# Mutating a nanobody against an acyl carrier protein

The starting design was a 124-residue nanobody, modelled against an acyl carrier protein from the Bacillus cereus group.

Target sequence: MKSISNINDTIQKFVVEIEPRNQLPLELNSNFIDDLWFDSLSFIALIVSIETEYDIEINPENLVLDEIKTIEDLSILIFNTLKEKE

Starting nanobody: QVQLVESGGGLVQTGDSLRLSCAASGRTDSIVAAGWFRQAPGKERELVAAIVVSRGTEYYADFAKGRFTISRDNAKNMLYLRMSSLKPEDTAVYYCAAEARNSGSSRPTYYRYWGQGTQVTVSS

In silico complex, binder last:
């Protein structure tokens, strides 16, 4: 099972690939829209990258932007999704 | 290397339906996600709907749920937004957008493409 720390690192890598204005290391409380220059389409691109990386499907209903705002929020969602897959 | 051209905007009345079209050309095989954004005067550009190319997964803003439908015609490289039950607050310039992934890079890079926008005006 992937650790939260590993998932955080993977998310940060994808964030920089999708939006190169960001530079590692990123803060876990960084907000995708407010801090990381993301919009909803770049956020969807991030989700696609994660789904491919971990061979998972993330239910769009779990991607409510009011609740998934930061790197940490997304990491926890991914961790729980992987845990349930086991 | 992707071009997007919107059409189908216009002046309509409250309660009307309208379909927006977005023609994609160029390296369209690089597109991983596409969507519609809108921008009303004095407001920031906001997502309306998006679709994941590989799986067809659809995402909608809360204001669009139940009224708007995104769809894609793979063979024609067309993206559509069907808008129904239109309200004056839907008045905006609507933009087609695509996120493309550079498959020729040793490290993937992503590019954002935008259309020119099409005006939708909903009269009361």
């Amino acid at each position: 099972m992937k650790s939260i720390s590993n998932i955080n690192d993977t998310i940060q890598k994808f964030v920089v690939e999708i939006e190169p204005r960001n530079q590692l290391p990123l803060e876990l409380n960084s907000n995708f829209i407010d801090d990381l220059w993301f919009d909803s389409l770049s956020f969807i691109a991030l989700i696609v990258s994660i789904e491919t990386e971990y061979d998972i499907e993330i239910n769009p209903e779990n991607l409510v932007l009011d609740e998934i705002k930061t790197i940490e929020d997304l990491s926890i969602l991914i961790f729980n999704t992987l845990k349930e897959k086991e | 290397q992707v071009q997007l051209v919107e059409s189908g905007g216009g002046l309509v009345q409250t309660g009307d339906s309208l379909r927006l079209s977005c023609a994609a050309s160029g390296r369209t095989d690089s597109i991983v996600a596409a969507g519609w954004f809108r921008q009303a005067p004095g407001k920031e550009r906001e997502l309306v709907a998006a679709i994941v190319v590989s799986r067809g997964t659809e995402y909608y803003a809360d204001f669009a749920k139940g009224r708007f439908t995104i769809s894609r015609d793979n063979a024609k490289n067309m993206l559509y937004l069907r808008m129904s039950s239109l309200k004056p607050e839907d008045t905006a310039v609507y933009y087609c957008a695509a996120e493309a992934r550079n498959s020729g890079s040793s490290r993937p890079t992503y590019y954002r493409y935008w259309g020119q926008g099409t005006q939708v005006t909903v009269s009361s």

Residues are numbered sequentially along each chain, not by an antibody scheme. All structures and binding effects here came from computation rather than experiment.

The nanobody sat across the target's helical stretch from S40 to S49. Framework residue F37 lay against target D39 and L41, and L47 against S40. In CDR2, V52 met target V48, R55 formed a salt bridge with E57, T57 touched P60, and Y59 covered I44, P60 and L63. In CDR3, E99 rested on target L41 and A45, Y110 lay along E17 and I18 while hydrogen bonding to S49, and R112 paired with D39 and touched L41.

Mutations always refer to the binder. Each mutant was built on, and compared with, the best design so far, called the baseline.

## 1. R55L

R55L rendered the binder far less potent in the prediction. The CDR2 arginine had lain against target E57 and paired with its charge. Leucine cannot form that salt bridge, a likely reason why the mutant found no reliable binding position.

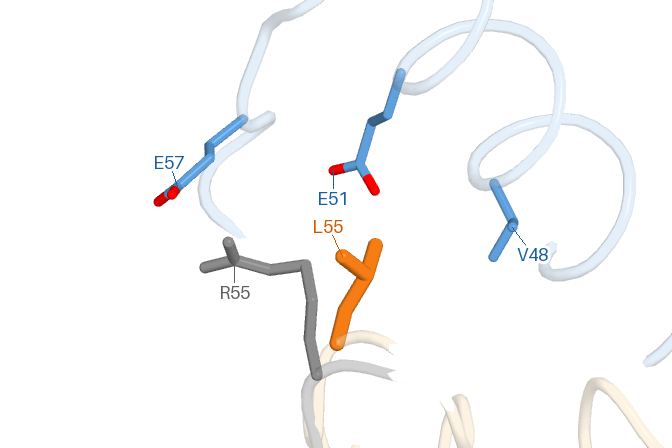
R55L overlaid on the baseline pose near target V48, E51 and E57, with the old side chain gray, the new one orange and target residues blue. Only one of the repeated predictions is pictured each time, with dashes for its possible hydrogen bonds; the description keeps to bonds found in a majority of the models.

## 2. G35D+E99D

For G35D+E99D, predicted affinity fell far below the baseline. G35 in CDR1 had grazed target L41, and E99 had rested on L41 and A45. The mutant had no dependable pose. Two short acidic side chains probably suited this nonpolar patch poorly, although their effects could not be separated.

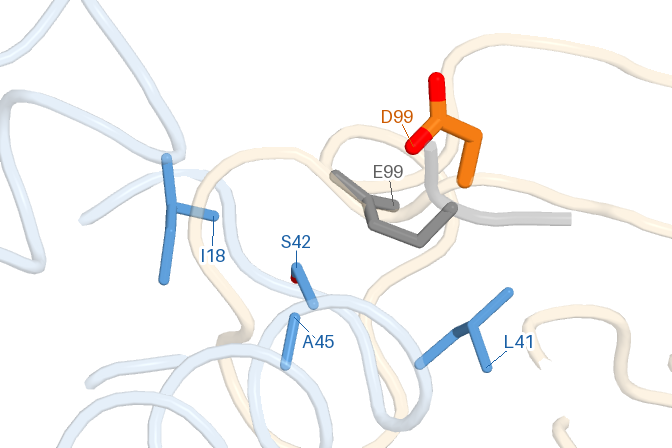
E99D overlaid on the baseline pose, beside target L41, S42 and A45.

## 3. E99I

With E99I, computed binding improved, and the mutant became the baseline. Isoleucine met the same target residues as glutamate, L41 and A45, but presumably spared the cost of holding a charge against hydrocarbon. Elsewhere, binder V32 reached target V48, P108 reached E17 and Y110 reached A45, while R112 slipped off L41.

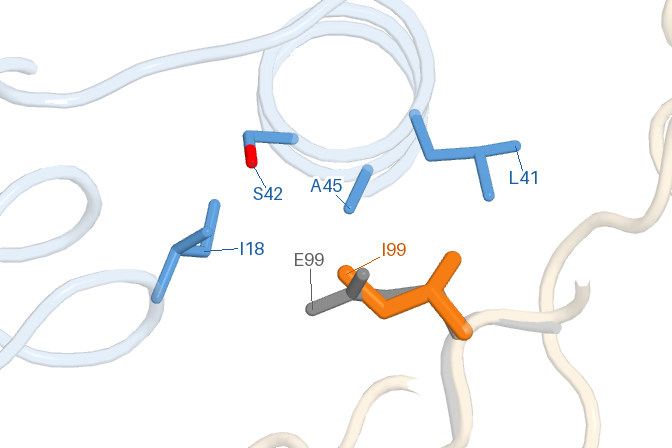
E99I beside target I18, L41, S42 and A45.

## 4. I99T+R112M

The predicted consequence of I99T+R112M for complex formation was a large loss. Threonine made the side chain facing target L41 and A45 smaller and more polar. Methionine could reproduce neither R112's salt bridge to target D39 nor its hydrogen bond to S42. Either change might explain why no convincing pose emerged.

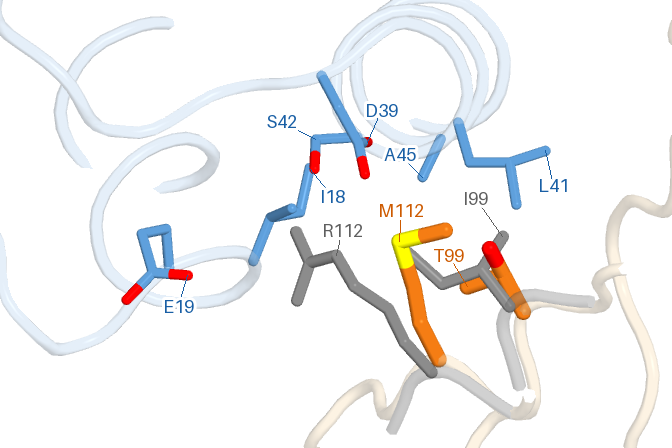
I99T+R112M overlaid on the baseline pose, near target D39, L41, S42 and A45.

## 5. R55V+I99P

According to the prediction, R55V+I99P made the binder much worse at holding the target. In this baseline R55 formed salt bridges to target E51 and E57, which valine cannot do. Proline replaced the isoleucine facing L41 and A45 and would also constrain the CDR3 backbone. The pose became uncertain, as it had when R55 alone was replaced, so proline's share was unknown.

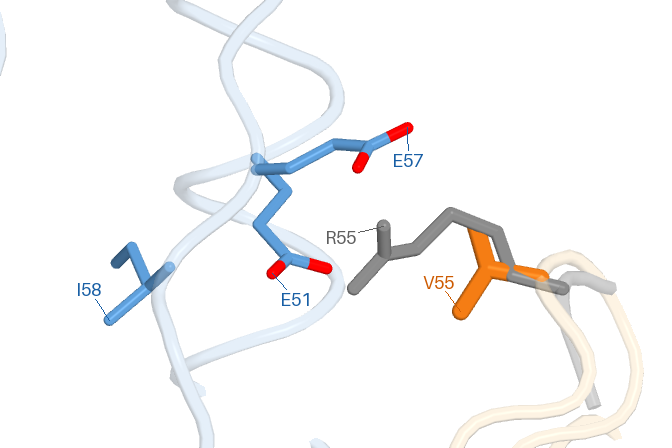
R55V overlaid on the baseline pose, near target E51, E57 and I58.

## 6. S54R

The S54R mutant was a weaker predicted binder than the baseline. Neither serine nor arginine at this CDR2 position touched the target consistently. Binder V32 lost its contact with target V48, but the contacts did not reveal how the mutation caused this.

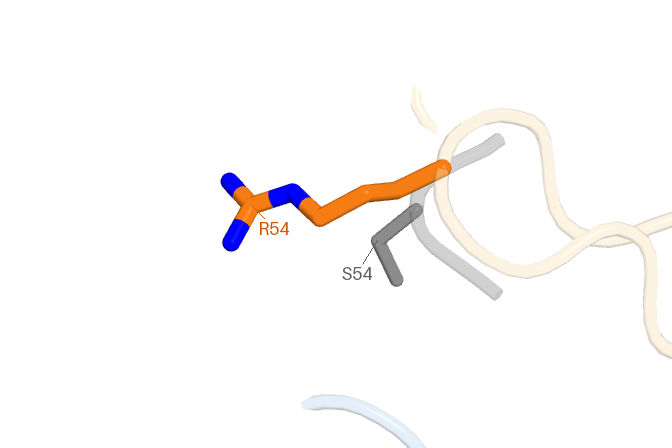
S54R, with no target residue close enough to be drawn.

## 7. Y59Q+I99F

Y59Q+I99F left the binder far less potent in the model. The tyrosine had covered target I44, P60 and L63, whereas glutamine kept only L63. Phenylalanine retained L41 and A45 and extended to I18. Binder V52 shifted from target V48 to I44, A33 also met I44, and R55 hydrogen bonded to the backbone of I58. These new contacts evidently did not compensate for the lost ring at 59, the added bulk at 99, or both.

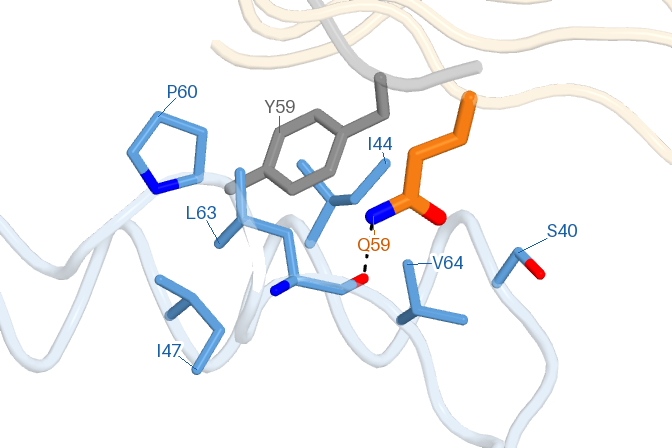
Y59Q among target I44, I47, P60 and L63.

## 8. A33V+V52T

For A33V+V52T, predicted affinity rose far above the baseline, and both mutations were carried forward. A33 in CDR1 had only brushed target L41 and I44, while the larger valine nestled against L41, I44 and A45. Threonine, similar in shape to valine, preserved the contact from position 52 to target V48.

Binder I99 also gained S42, although V32 left V48, Y110 left A45 and R112 lost its hydrogen bond to S42. Better filling of the nonpolar surface by V33 was a plausible explanation, but neither mutation was tried alone.

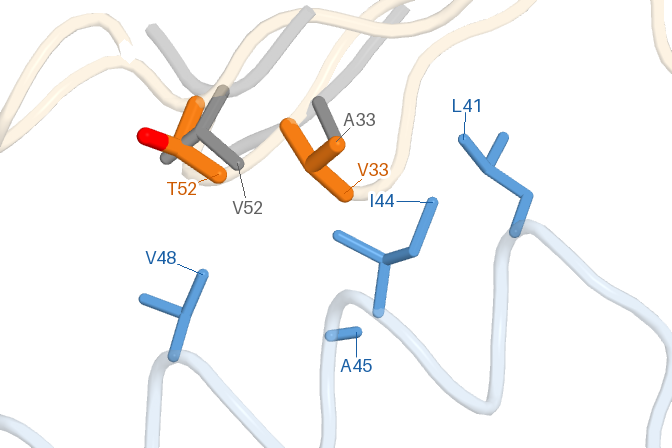
A33V+V52T beside target L41, I44, A45 and V48.

## 9. S54R

With S54R on the new baseline, computed binding held about steady, and serine was retained. The serine had skimmed target V48, and arginine merely skimmed the target's T52. A mutation that had been unfavorable earlier was now neutral, suggesting that its effect depended on the surrounding residues.

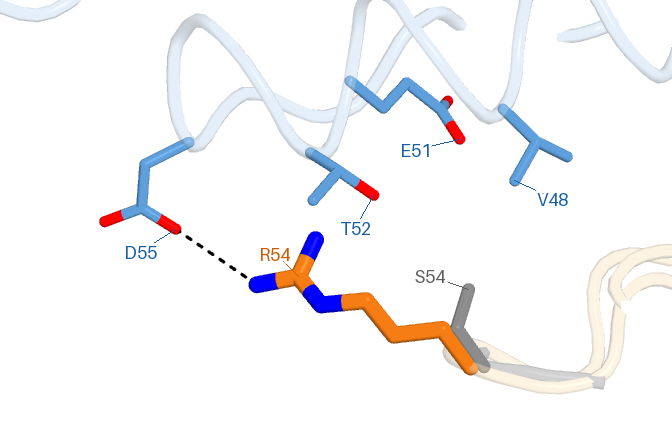
S54R near target V48, E51, T52 and D55.

## 10. A34M

A34M made no appreciable difference to predicted complex formation and was not kept. Alanine and methionine both had only marginal contact with target L41. Although next to V33 in CDR1, this side chain probably pointed away from the interface.

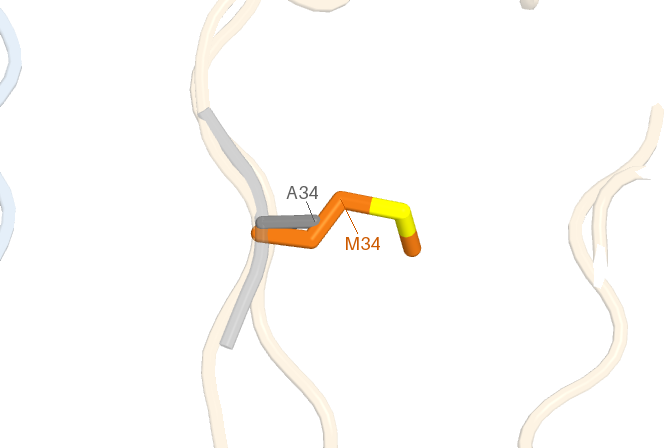
A34M, with no target residue within drawing range.

## 11. P108A+Y110V

According to the model, P108A+Y110V made the binder worse at holding the target. Alanine retained little of proline's contact with target E17. Valine still touched I18, and its backbone hydrogen bonded to that of E17, but the tyrosine's packing against E17 and hydrogen bond to S49 were gone. New hydrogen bonds from binder R101 to S49 and from R112 to S42 apparently did not make up for the two smaller side chains.

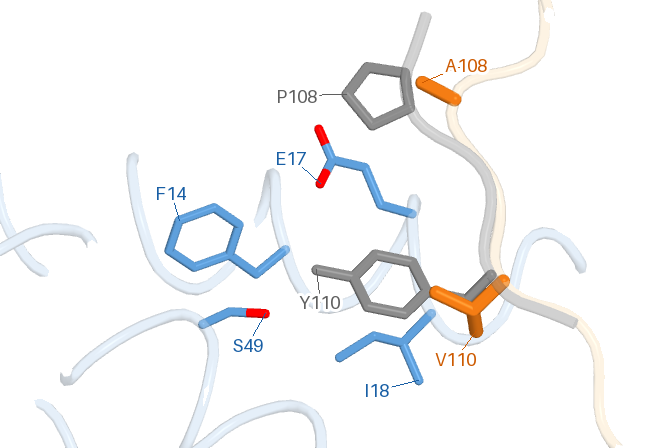
P108A+Y110V near target F14, E17, I18 and S49.

## 12. V33Y+R112N

The V33Y+R112N mutant was a much weaker predicted binder than the baseline, with no trustworthy pose. Tyrosine may have been too large for the space valine occupied against target L41, I44 and A45. Asparagine, short and neutral, replaced an arginine that had paired with D39 and touched L41. The pair left the responsibility unresolved.

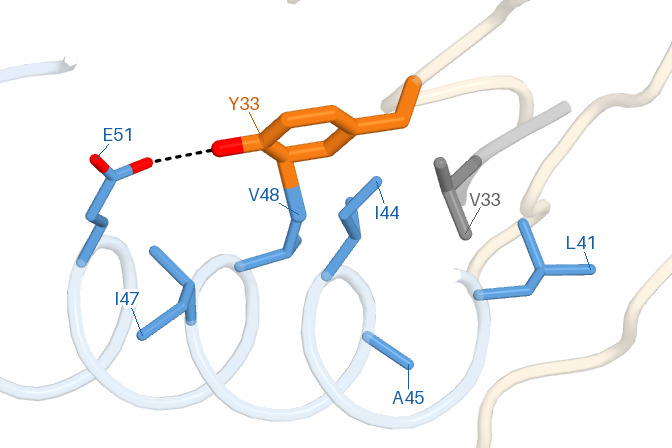
V33Y overlaid on the baseline pose, near target L41, I44, A45 and V48.

## 13. Y59A+I99Y

Y59A+I99Y rendered the binder far less potent by computation. Alanine gave up the ring's contacts with target I44 and P60 and touched only L63. Tyrosine at 99 kept L41, S42 and A45 and added I18. As in mutant 7, a wider reach at 99 failed to rescue a design lacking Y59.

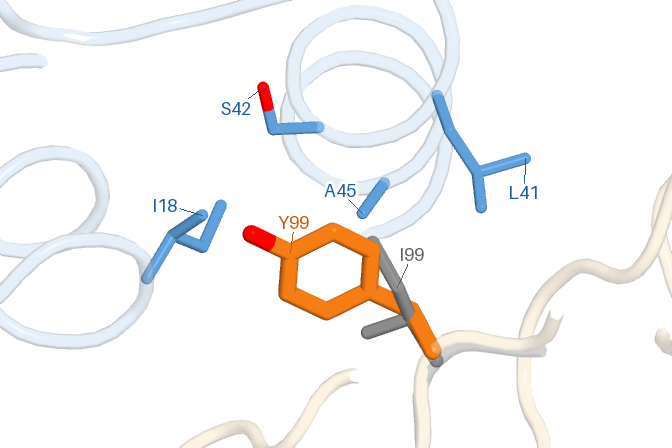
I99Y beside target I18, L41, S42 and A45.

## 14. E58K

For E58K, predicted affinity roughly matched the baseline, which stayed unchanged. The CDR2 glutamate had only grazed target P60, and lysine made no lasting contact. Reversing the charge probably mattered little because neither side chain had a close partner.

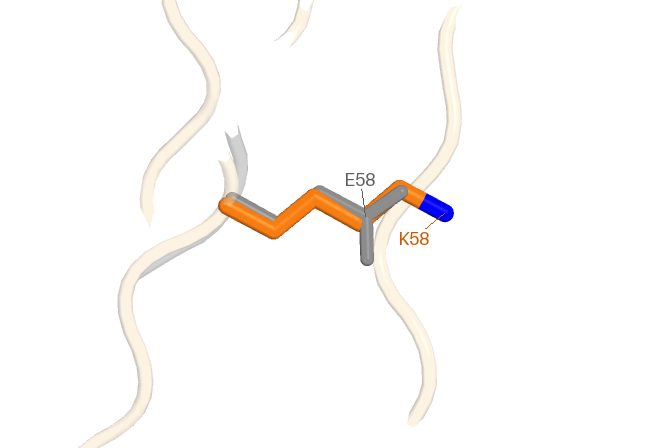
E58K, with no target residue near enough to appear.

## 15. R112Q

With R112Q, modelled binding improved, and the mutant became the baseline. Glutamine exchanged the salt bridge to target D39 for a hydrogen bond and stayed against L41, while framework F37 gained contact with S40. A positive charge was therefore dispensable here. A neutral amide may have been easier to accommodate beside the leucine while still reaching the aspartate.

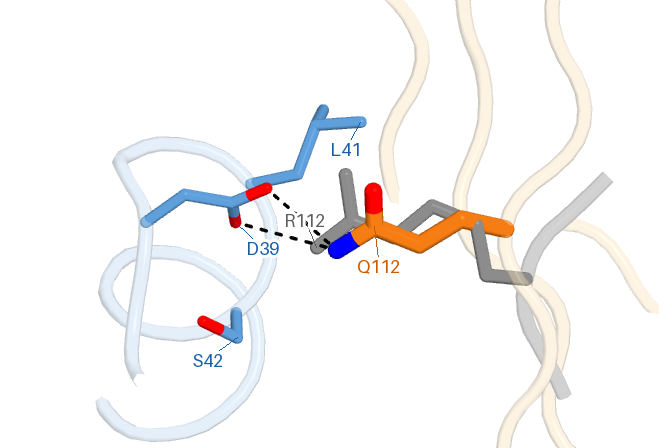
R112Q beside target D39, L41 and S42.

## 16. Y59R

The predicted effect of Y59R on complex formation was a large loss. Arginine kept target I44 but lost P60, as did binder T57. Binder V33 moved from L41 and A45 toward V48, L47 met I44, and R55 gained a salt bridge to target D55. This single mutation suggested that the ring at 59 helped seat the whole interface, consistent with the glutamine and alanine mutants.

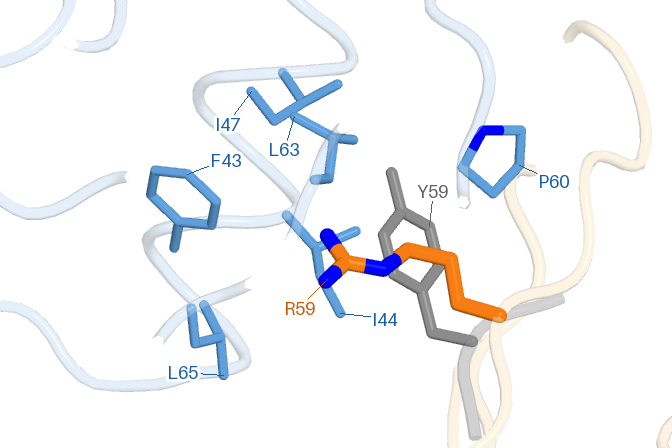
Y59R near target I44, I47, P60 and L63.

## What the target wants from a binder

The best design carried A33V+V52T+E99I+R112Q. It was predicted to bind far better than the starting nanobody, with a confidently modelled interface.

Final nanobody: QVQLVESGGGLVQTGDSLRLSCAASGRTDSIVVAGWFRQAPGKERELVAAITVSRGTEYYADFAKGRFTISRDNAKNMLYLRMSSLKPEDTAVYYCAAIARNSGSSRPTYYQYWGQGTQVTVSS

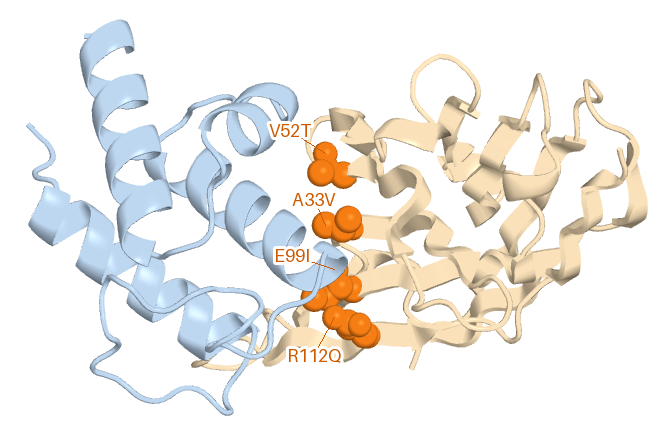
The final complex, with the target pale blue, the binder pale orange and the mutated side chains as orange spheres.

The predictions favored medium-sized, branched nonpolar side chains over target L41, I44 and A45, supplied by binder V33 and I99. Beside them, T52 met target V48, and framework F37 and L47 covered S40. The aromatic Y59 was preferred against target I44 and P60.

Around this core, the models favored arginine at binder position 55 for target E57, and glutamine at 112 for D39. They also favored retaining P108 and Y110 together against target E17 and I18, with the tyrosine hydrogen bonding to S49.

The predictions argued against an acid at 99, a nonpolar residue at 55, loss of the ring at 59, and shrinking 108 and 110 together. Aromatics at 33 or 99 appeared only in unfavorable double mutants, so the case against them was less certain. The mutations tried at 34, 54 and 58, which hardly reached the target, offered no predicted gain.